Redesigning a minibinder against dynein light chain roadblock

An arginine, long and positively charged, projects from a helix of dynein light chain roadblock from Anaeramoeba flamelloides. Beside it, the nonpolar side chains of that helix and the neighbouring strands form a largely hydrophobic surface bordered by loops. This was the target site for a 92-residue helical minibinder. None of these binders was made or assayed; every structure and binding effect was computed.

Target sequence: MTNNEFEIEKQNKESYQAIEVTLKRVSTQPGFVGLVAITEKGQIIKSTFEEQEEAEKYALYLSHFIKQASNTVDALKEGDEVSFLRMRTKREEILIIPGDKYTLIVISDPNRIKERKF

Starting binder sequence: MSESDSEENKELLSLYYQLLRLLLIQAYLESGDFDEAADSYGKIRELFKSLDIAEMKEAVERIIKLEVENEDASFDDVLEILKEVKRESESS

Predicted structure:
């Protein structure tokens, strides 16, 4: 490993550490239910859900939904992209944030978030 | 810019955007105001794209330190770090 490659790996490790710290802070917020990071094909890279089956269900259905949403946006205006997608259901809120390598999916309880605003 | 520098920039930028997306989620869950959080996120992304590699490395280091050490850090704090780094680099 060259000195340049060593310095790059060290900086990447510090960046991953900051990501882990921030993820912990997010996961302790009121209203947080869970987070899943997925590839374009729907493979789970990271999950905060205790049961893998639950994370796999979100990954499976939402990866198809995200792809369809992306196709829809592009069909409406050529070259347009989804920046954020926020769905509120009867039971939860699903926030989807596409990325260059991975898509972040966050499940939250909007009633716990809103109860802090008066 | 060499191939090594270009790959270094791509990897650093990818990791920084990962961190920013988590900060967006954090800001939203803390405030309950997604539109405001998303707006601030967009401004920070544009400013970060204007940095050269040295400025990027310095900014990322300070932002990491801010997030690790300060539970009350905000997008305004991140934005101020980016402006400081840019200002310091130009005055050198």
């Amino acid at each position: 490993m060259t000195n340049n490659e060593f310095e790059i790996e060290k900086q990447n490790k510090e960046s991953y550490q900051a990501i882990e710290v921030t993820l912990k802070r997010v996961s302790t917020q009121p209203g947080f239910v869970g987070l899943v990071a997925i590839t374009e094909k729907g493979q789970i890279i990271k999950s905060t859900f205790e049961e893998q089956e639950e994370a796999e269900k979100y990954a499976l259905y939402l990866s198809h939904f995200i792809k369809q949403a992306s196709n829809t946006v592009d069909a409406l205006k050529e070259g347009d992209e989804v920046s954020f997608l926020r769905m509120r259901t009867k039971r939860e809120e699903i926030l989807i944030i596409p990325g260059d390598k991975y898509t972040l999916i966050v499940i939250s309880d909007p009633n716990r978030i809103k109860e802090r605003k008066f | 810019m060499s191939e090594s520098d270009s790959e270094e920039n791509k990897e650093l930028l990818s990791l920084y955007y990962q961190l920013l997306r988590l900060l967006l989620i954090q800001a939203y869950l803390e405030s309950g105001d997604f539109d405001e959080a998303a707006d601030s996120y967009g401004k920070i992304r544009e400013l970060f794209k204007s940095l050269d590699i040295a400025e990027m490395k310095e900014a990322v280091e300070r932002i990491i330190k801010l997030e690790v050490e300060n539970e009350d850090a905000s997008f305004d704090d991140v934005l101020e770090i980016l402006k400081e780094v840019k200002r310091e680099s130009e005055s050198s």

The binder's first helix lay along the site, its second covered target Phe84, and its third ran against the target helix that carries Arg25. Each step made one change to the running best, initially the starting design, and was compared with it.

Step 1. It was through Leu23 to Gln that the binder was modified, and its predicted affinity rose. In the first helix, Leu23 had rested on target Thr22, which the glutamine only grazed. Elsewhere, binder Gln18 gained a hydrogen bond to target Tyr102, while binder Glu30 lost contact with target Gln29. A polar side chain may have suited this spot beside a threonine, although the benefit could have been indirect. The variant became the running best.

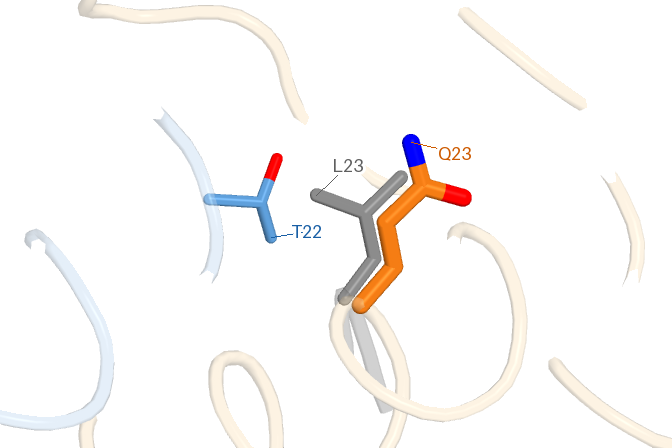
Leu23 to Gln beside target Thr22, with the old side chain in gray, the new one in orange and the target in blue. Here and below, any dashes link polar atoms that lie close in one sampled model; some don't hold up in repeat predictions, and the text doesn't count them.

Step 2. This step looked at Glu8 to Gly, and the prediction was reduced binding. Glu8, early in the first helix, had lain against target Ile8, and glycine scarcely reached it. Binder Leu22 gained contact with target Leu104, but binder Gln18 and Arg21 lost their respective hydrogen bond and packing with target Tyr102. Something in the glutamate side chain apparently helped to seat this helix.

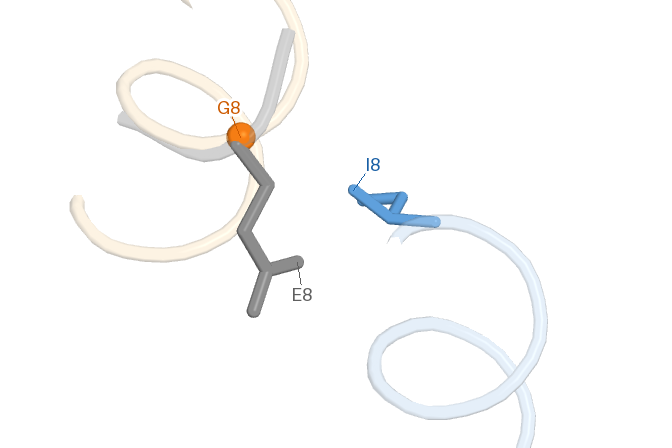
Glu8 to Gly beside target Ile8.

Step 3. Grafting Glu67 to Met onto the running best loosened its predicted grip on the target. From the third helix, Glu67 had made a salt bridge and a backbone hydrogen bond with target Arg25. Methionine merely brushed Arg25 and Thr22, and binder Val68 came away from target Ala18. The long, flexible side chain seemed to give up the old interactions without finding a firm seat of its own.

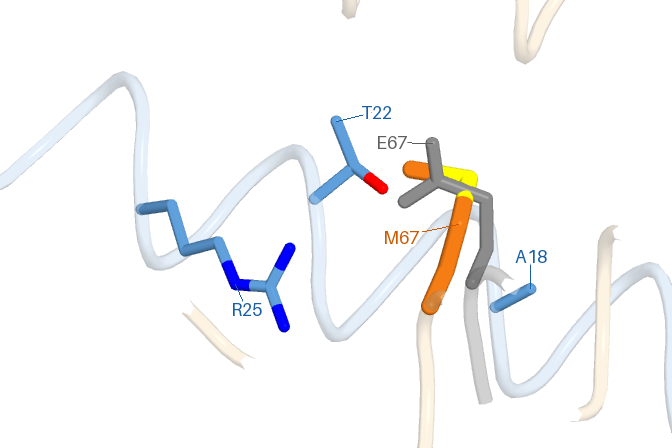
Glu67 to Met near target Ala18, Thr22 and Arg25.

Step 4. The binder was modified through Phe34 to Leu, and its computed affinity fell. Phe34, in the second helix, had covered target Phe84, Arg86 and Leu95; leucine no longer reached Leu95. Binder Tyr28 gained contacts with target Leu95 and Ser108 but lost its hydrogen bond to Arg86. The broad ring probably both filled this space and helped to position the tyrosine.

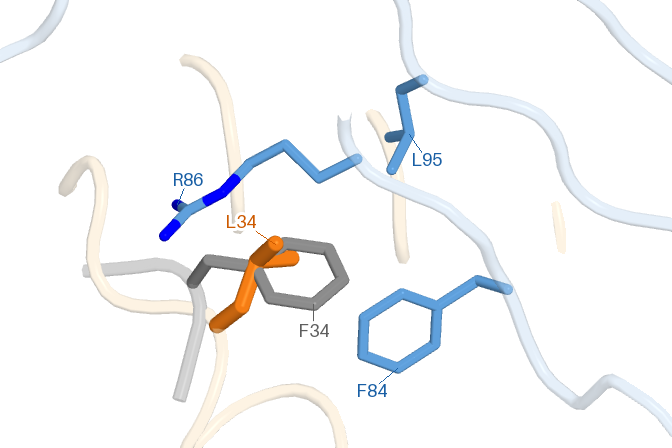
Phe34 to Leu among target Phe84, Arg86 and Leu95.

Step 5. For Ile25 to His, the prediction was greatly reduced binding. Ile25, midway along the first helix, had nestled among target Val26, Ile97 and Val106. With histidine, the binder could not be placed reliably on the target. A flat, polar ring was probably a poor match for these aliphatic side chains, which offered it no hydrogen-bonding partner.

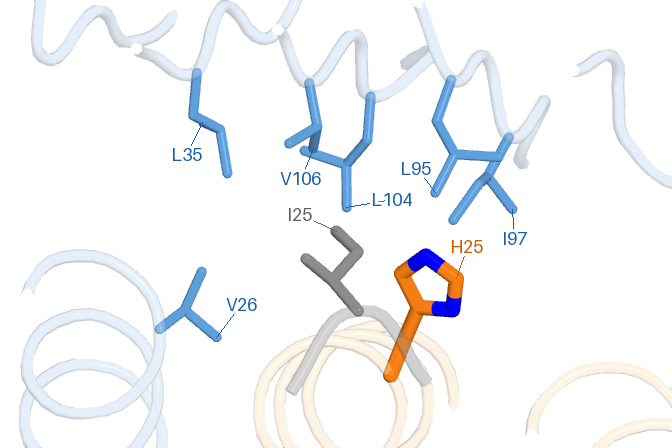
Ile25 to His, laid onto the earlier design's pose, among target Val26, Leu35, Leu95, Ile97, Leu104 and Val106.

Step 6. Introducing Glu8 to Pro weakened the modelled grip. Proline lay against target Ile8 just as glutamate had, so the contacts did not explain the decline. The missing charge may have mattered, and proline can also disturb a helix because it lacks a backbone amide hydrogen.

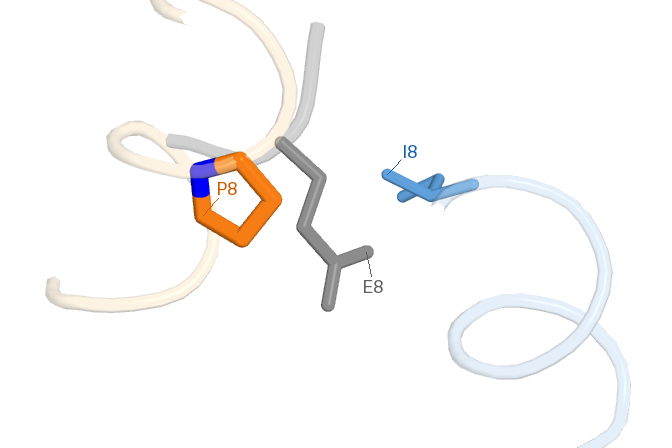
Glu8 to Pro beside target Ile8.

Step 7. It was through Ser14 to Lys that the first helix was altered, and predicted affinity fell steeply. The small serine had sat against target Lys101, whereas the variant had no dependable bound arrangement. A long, positive side chain facing another lysine could have caused both crowding and repulsion.

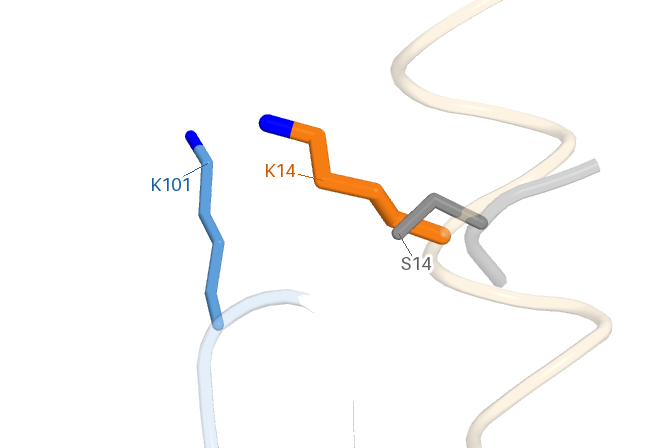
Ser14 to Lys beside target Lys101.

Step 8. This step examined Tyr28 to Phe, and the computed result was much weaker binding. Tyr28, late in the first helix, had hydrogen-bonded to target Arg86 and Glu93 while lying against both and against Ile113. With phenylalanine, the binder's position became uncertain. Since only the hydroxyl group had been removed, its bonds to the charged pair were probably central to the fit.

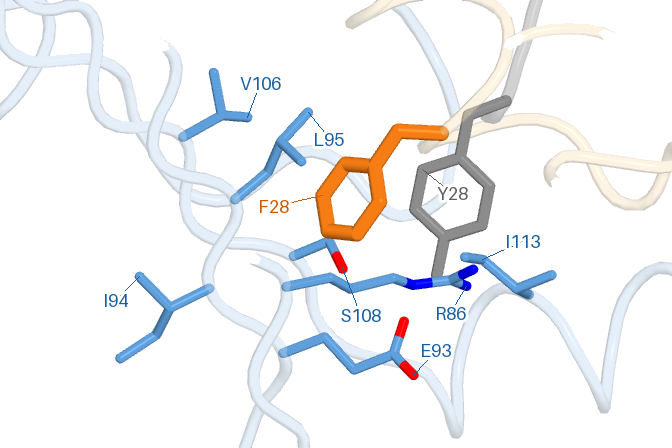
Tyr28 to Phe among target Arg86, Glu93, Ile94, Leu95, Val106, Ser108 and Ile113.

Step 9. Grafting Glu8 to Ala onto the running best loosened its predicted hold. Alanine still met target Ile8. Binder Ser4 and Ser14 gained hydrogen bonds to target Glu5 and Asp100, respectively, while binder Arg21 lost one to the backbone of target Pro98. Because alanine favors helices, helix disruption alone could hardly account for the results at position 8; glutamate's charge or length was a likelier common factor.

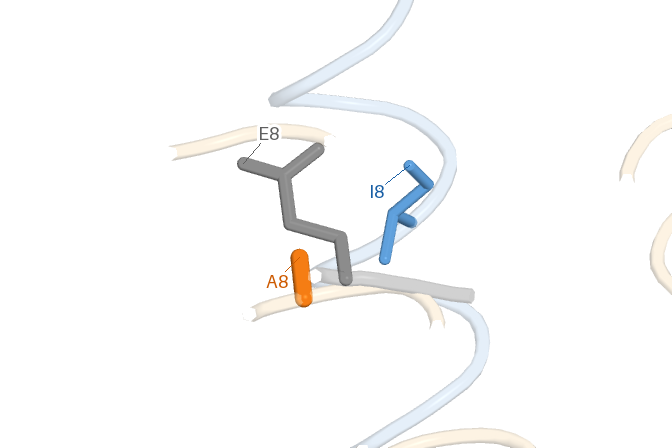
Glu8 to Ala beside target Ile8.

Step 10. The binder was modified through Leu22 to Ala, and its expected affinity dropped sharply. Leu22 had reached from the middle of the first helix to target Ile19, Thr22 and Leu23. The alanine variant gave no trustworthy model of the complex. Cutting the side chain back to a methyl group probably left a cavity in the hydrophobic center.

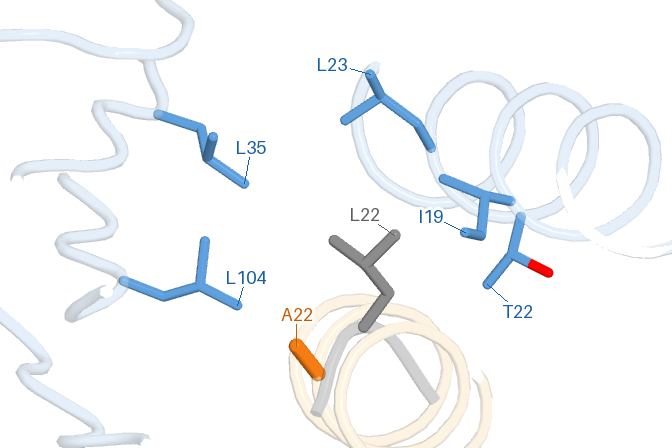
Leu22 to Ala, laid onto the earlier design's pose, among target Ile19, Thr22, Leu23, Leu35 and Leu104.

Step 11. For Ile64 to Val, the prediction was reduced binding. Both residues reached from the third helix to target Glu14 and Ser15. At a distance, binder Arg21 exchanged its hydrogen bond to the backbone of target Pro98 for simple packing. The shorter valine may have supported the helix less snugly, but the local contacts showed no clear cause.

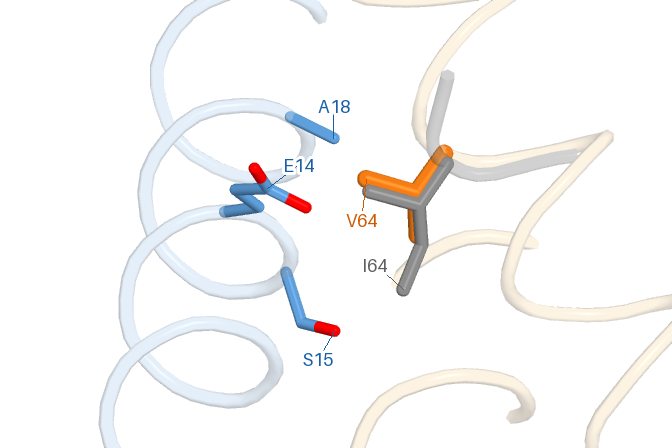
Ile64 to Val near target Glu14, Ser15 and Ala18.

Step 12. Adding Gln26 to Arg improved the modelled grip. Like the glutamine, this first-helix arginine lay against target Arg25, though it now brought like charges together. One turn along, binder Glu30 regained contact with target Gln29 and hydrogen-bonded to it. The arginine may have helped to orient that glutamate, whose negative charge could in turn have eased the repulsion. The change was carried forward alongside Gln23.

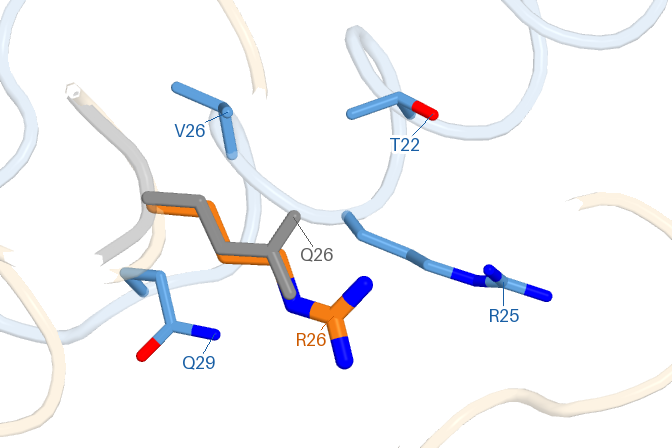
Gln26 to Arg near target Thr22, Arg25, Val26 and Gln29.

Step 13. It was through Glu30 to Gln that the binder was altered, and its predicted affinity fell a long way. At the end of the first helix, glutamine still touched target Gln29 but lost the hydrogen bond. Binder Arg26 and target Arg25 were no longer close in charge, and binder Glu11 gained a bond to target Tyr16. As the two side chains were similar in size, the result suggested a need for negative charge near the arginines.

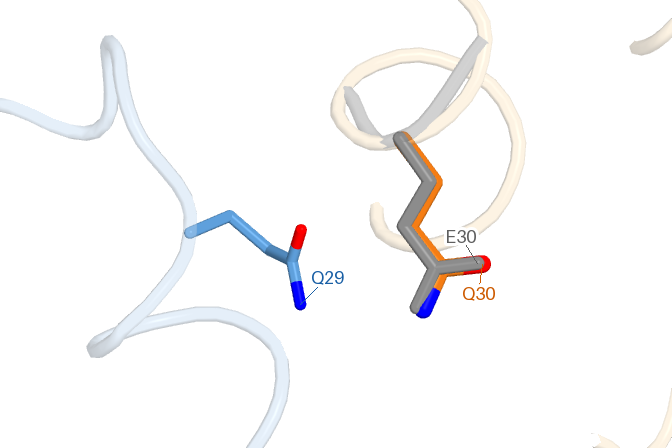
Glu30 to Gln beside target Gln29.

Step 14. This step looked at Leu29 to Tyr, and the prediction was far weaker binding. Leu29 had fitted among target Gln29, Phe32 and Ile113. Tyrosine kept those neighbours, reached target Val26 and hydrogen-bonded to Ser108. However, binder Glu30 lost its hold on target Gln29, and binder Arg21 its bond to the backbone of target Pro98. The bulky ring probably won its extra contacts by displacing the first helix.

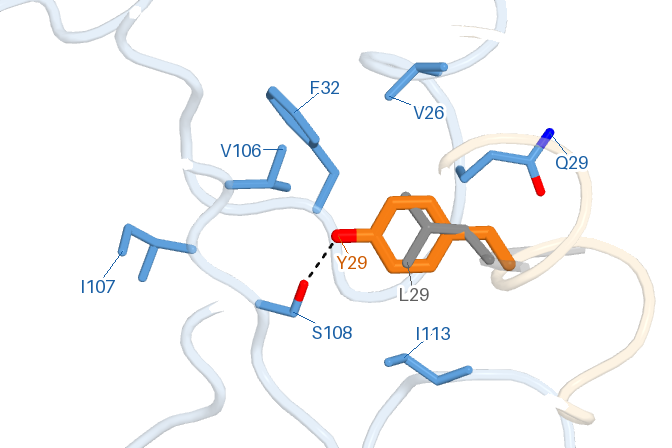
Leu29 to Tyr among target Val26, Gln29, Phe32, Val106, Ile107, Ser108 and Ile113.

Step 15. Grafting Tyr41 to Glu onto the running best greatly loosened its computed grip. Tyr41, in the second helix, had joined binder Leu24, Phe34 and Ala38 around target Phe84. With glutamate, no convincing placement emerged. The change probably broke up this cluster by putting a charge where an aromatic ring had shielded a nonpolar surface.

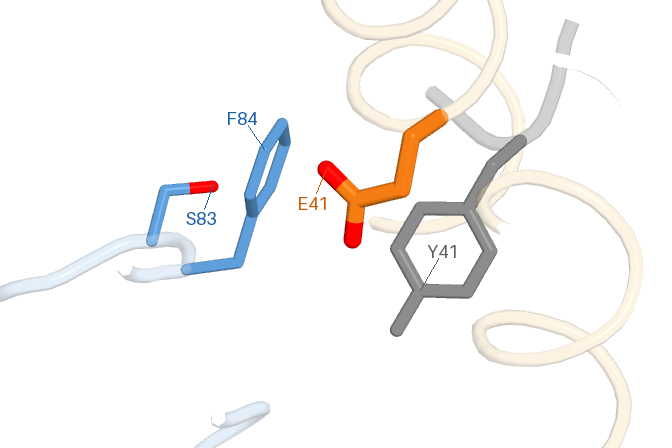
Tyr41 to Glu near target Ser83 and Phe84.

Step 16. The binder was modified through Glu67 to Val, and its predicted affinity rose. Valine gave up the glutamate's bonds to target Thr22 and Arg25 and settled on Ala18. Binder Gln23 now hydrogen-bonded to target Thr22, and binder Leu15 reached target Ile19. The salt bridge from position 67 was thus dispensable: compact valine seemed to find a nonpolar seat that methionine had missed. This variant, retaining Gln23 and Arg26, became the running best.

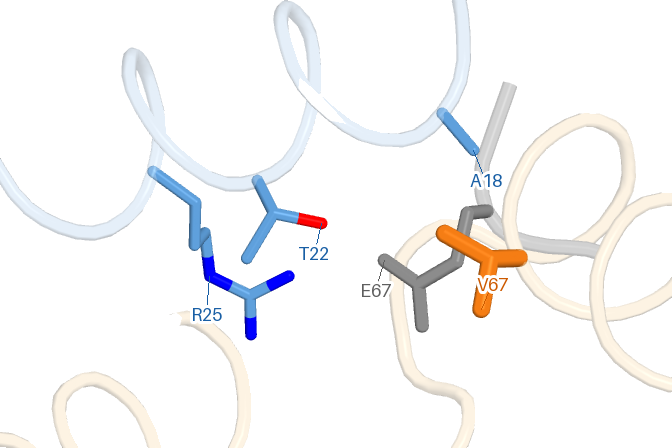
Glu67 to Val near target Ala18, Thr22 and Arg25.

Step 17. For Tyr28 to Val, the computed result was a large loss of binding. Valine touched target Leu95 but lost the tyrosine's contacts with Arg86, Glu93 and Ile113. Binder Leu29 also left target Phe32 and Ile113, and binder Glu30 lost a salt bridge to target Arg25. As with phenylalanine, nonpolar contact apparently could not replace a hydroxyl held out to the charged pair.

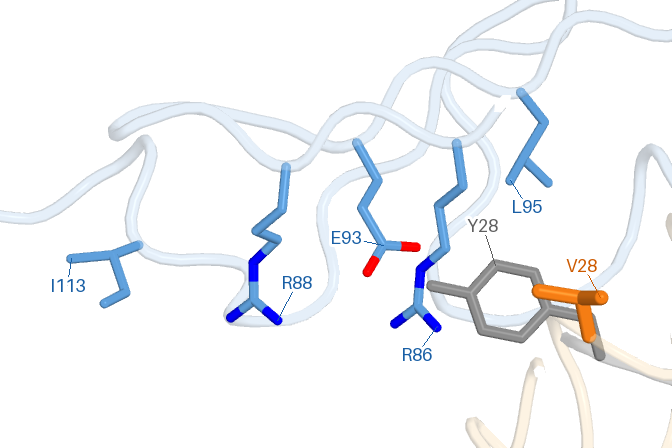
Tyr28 to Val among target Arg86, Arg88, Glu93, Leu95 and Ile113.

Step 18. Introducing Asp33 to Leu severely weakened the predicted grip. Neither residue, in the loop before the second helix, made lasting contact with the target. Yet binder Gln23 and Tyr28 lost their hydrogen bonds to target Thr22 and Arg86, respectively, and binder Leu24 left target Phe84. Aspartate often caps the start of a helix, so the change may have unsettled the binder's own shape.

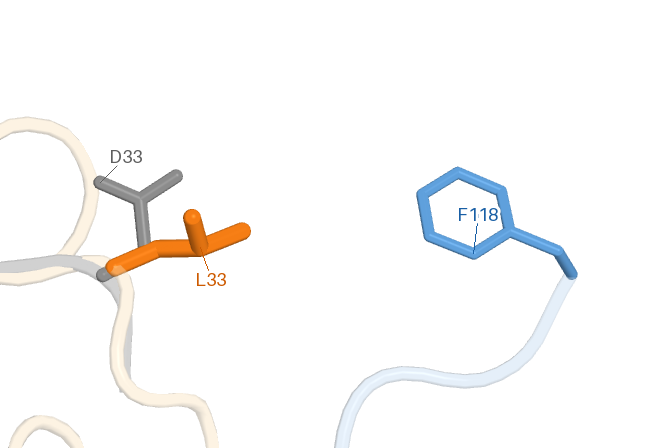
Asp33 to Leu, shown with target Phe118.

Step 19. It was through Glu61 to Lys that the third helix was altered, and predicted affinity held about steady. Both side chains only skimmed target Gln11, so the charge reversal probably took place largely in solvent. The change was not retained.

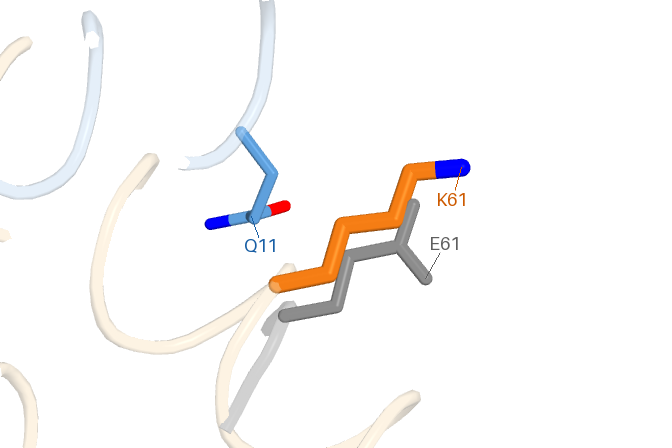
Glu61 to Lys near target Gln11.

The best design overall came from step 16 and combined Leu23 to Gln, Gln26 to Arg and Glu67 to Val. It was predicted to bind far better than the starting design, with a confidently modelled interface.

Final binder sequence: MSESDSEENKELLSLYYQLLRLQLIRAYLESGDFDEAADSYGKIRELFKSLDIAEMKEAVERIIKLVVENEDASFDDVLEILKEVKRESESS

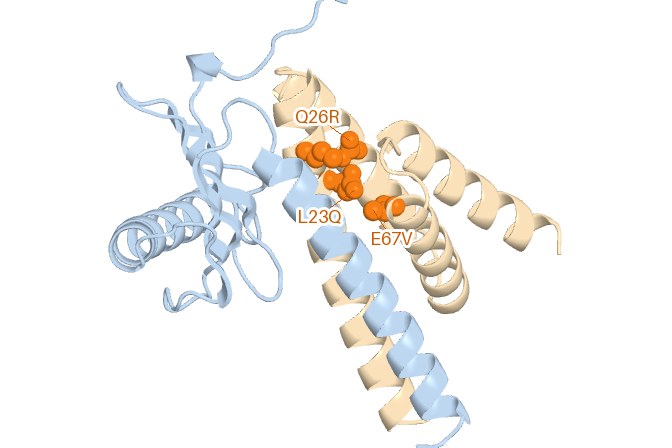
The whole final complex, with the target in pale blue, the binder in pale orange and the side chains that differ from the start as orange spheres.

At the center of this site, the predictions favored aliphatic side chains that filled the space: binder Leu22 against target Ile19 and Leu23, Ile25 against target Val26, Ile97 and Val106, and Leu29 against target Phe32 and Ile113. Around target Phe84, they favored the aromatic rings of binder Phe34 and Tyr41. The key polar anchors appeared to be binder Tyr28, bonded to target Arg86 and Glu93, and binder Glu30, paired with target Arg25 and Gln29. Binder Arg21 was never varied, but its bonds to the target backbone at Ile97, Pro98 and Tyr102 remained in the final model.

Along the target helix, the predictions favored Gln23 beside target Thr22, Arg26 with the acidic Glu30 nearby, and Ile64 and a compact Val67 near target Ala18. They also favored keeping binder Glu8 and Asp33, although direct contacts explained little about either. They argued against cavities, polar rings or excess bulk in the hydrophobic center, a charge against target Phe84, a lysine facing target Lys101, and any loss of the hydroxyl at binder position 28.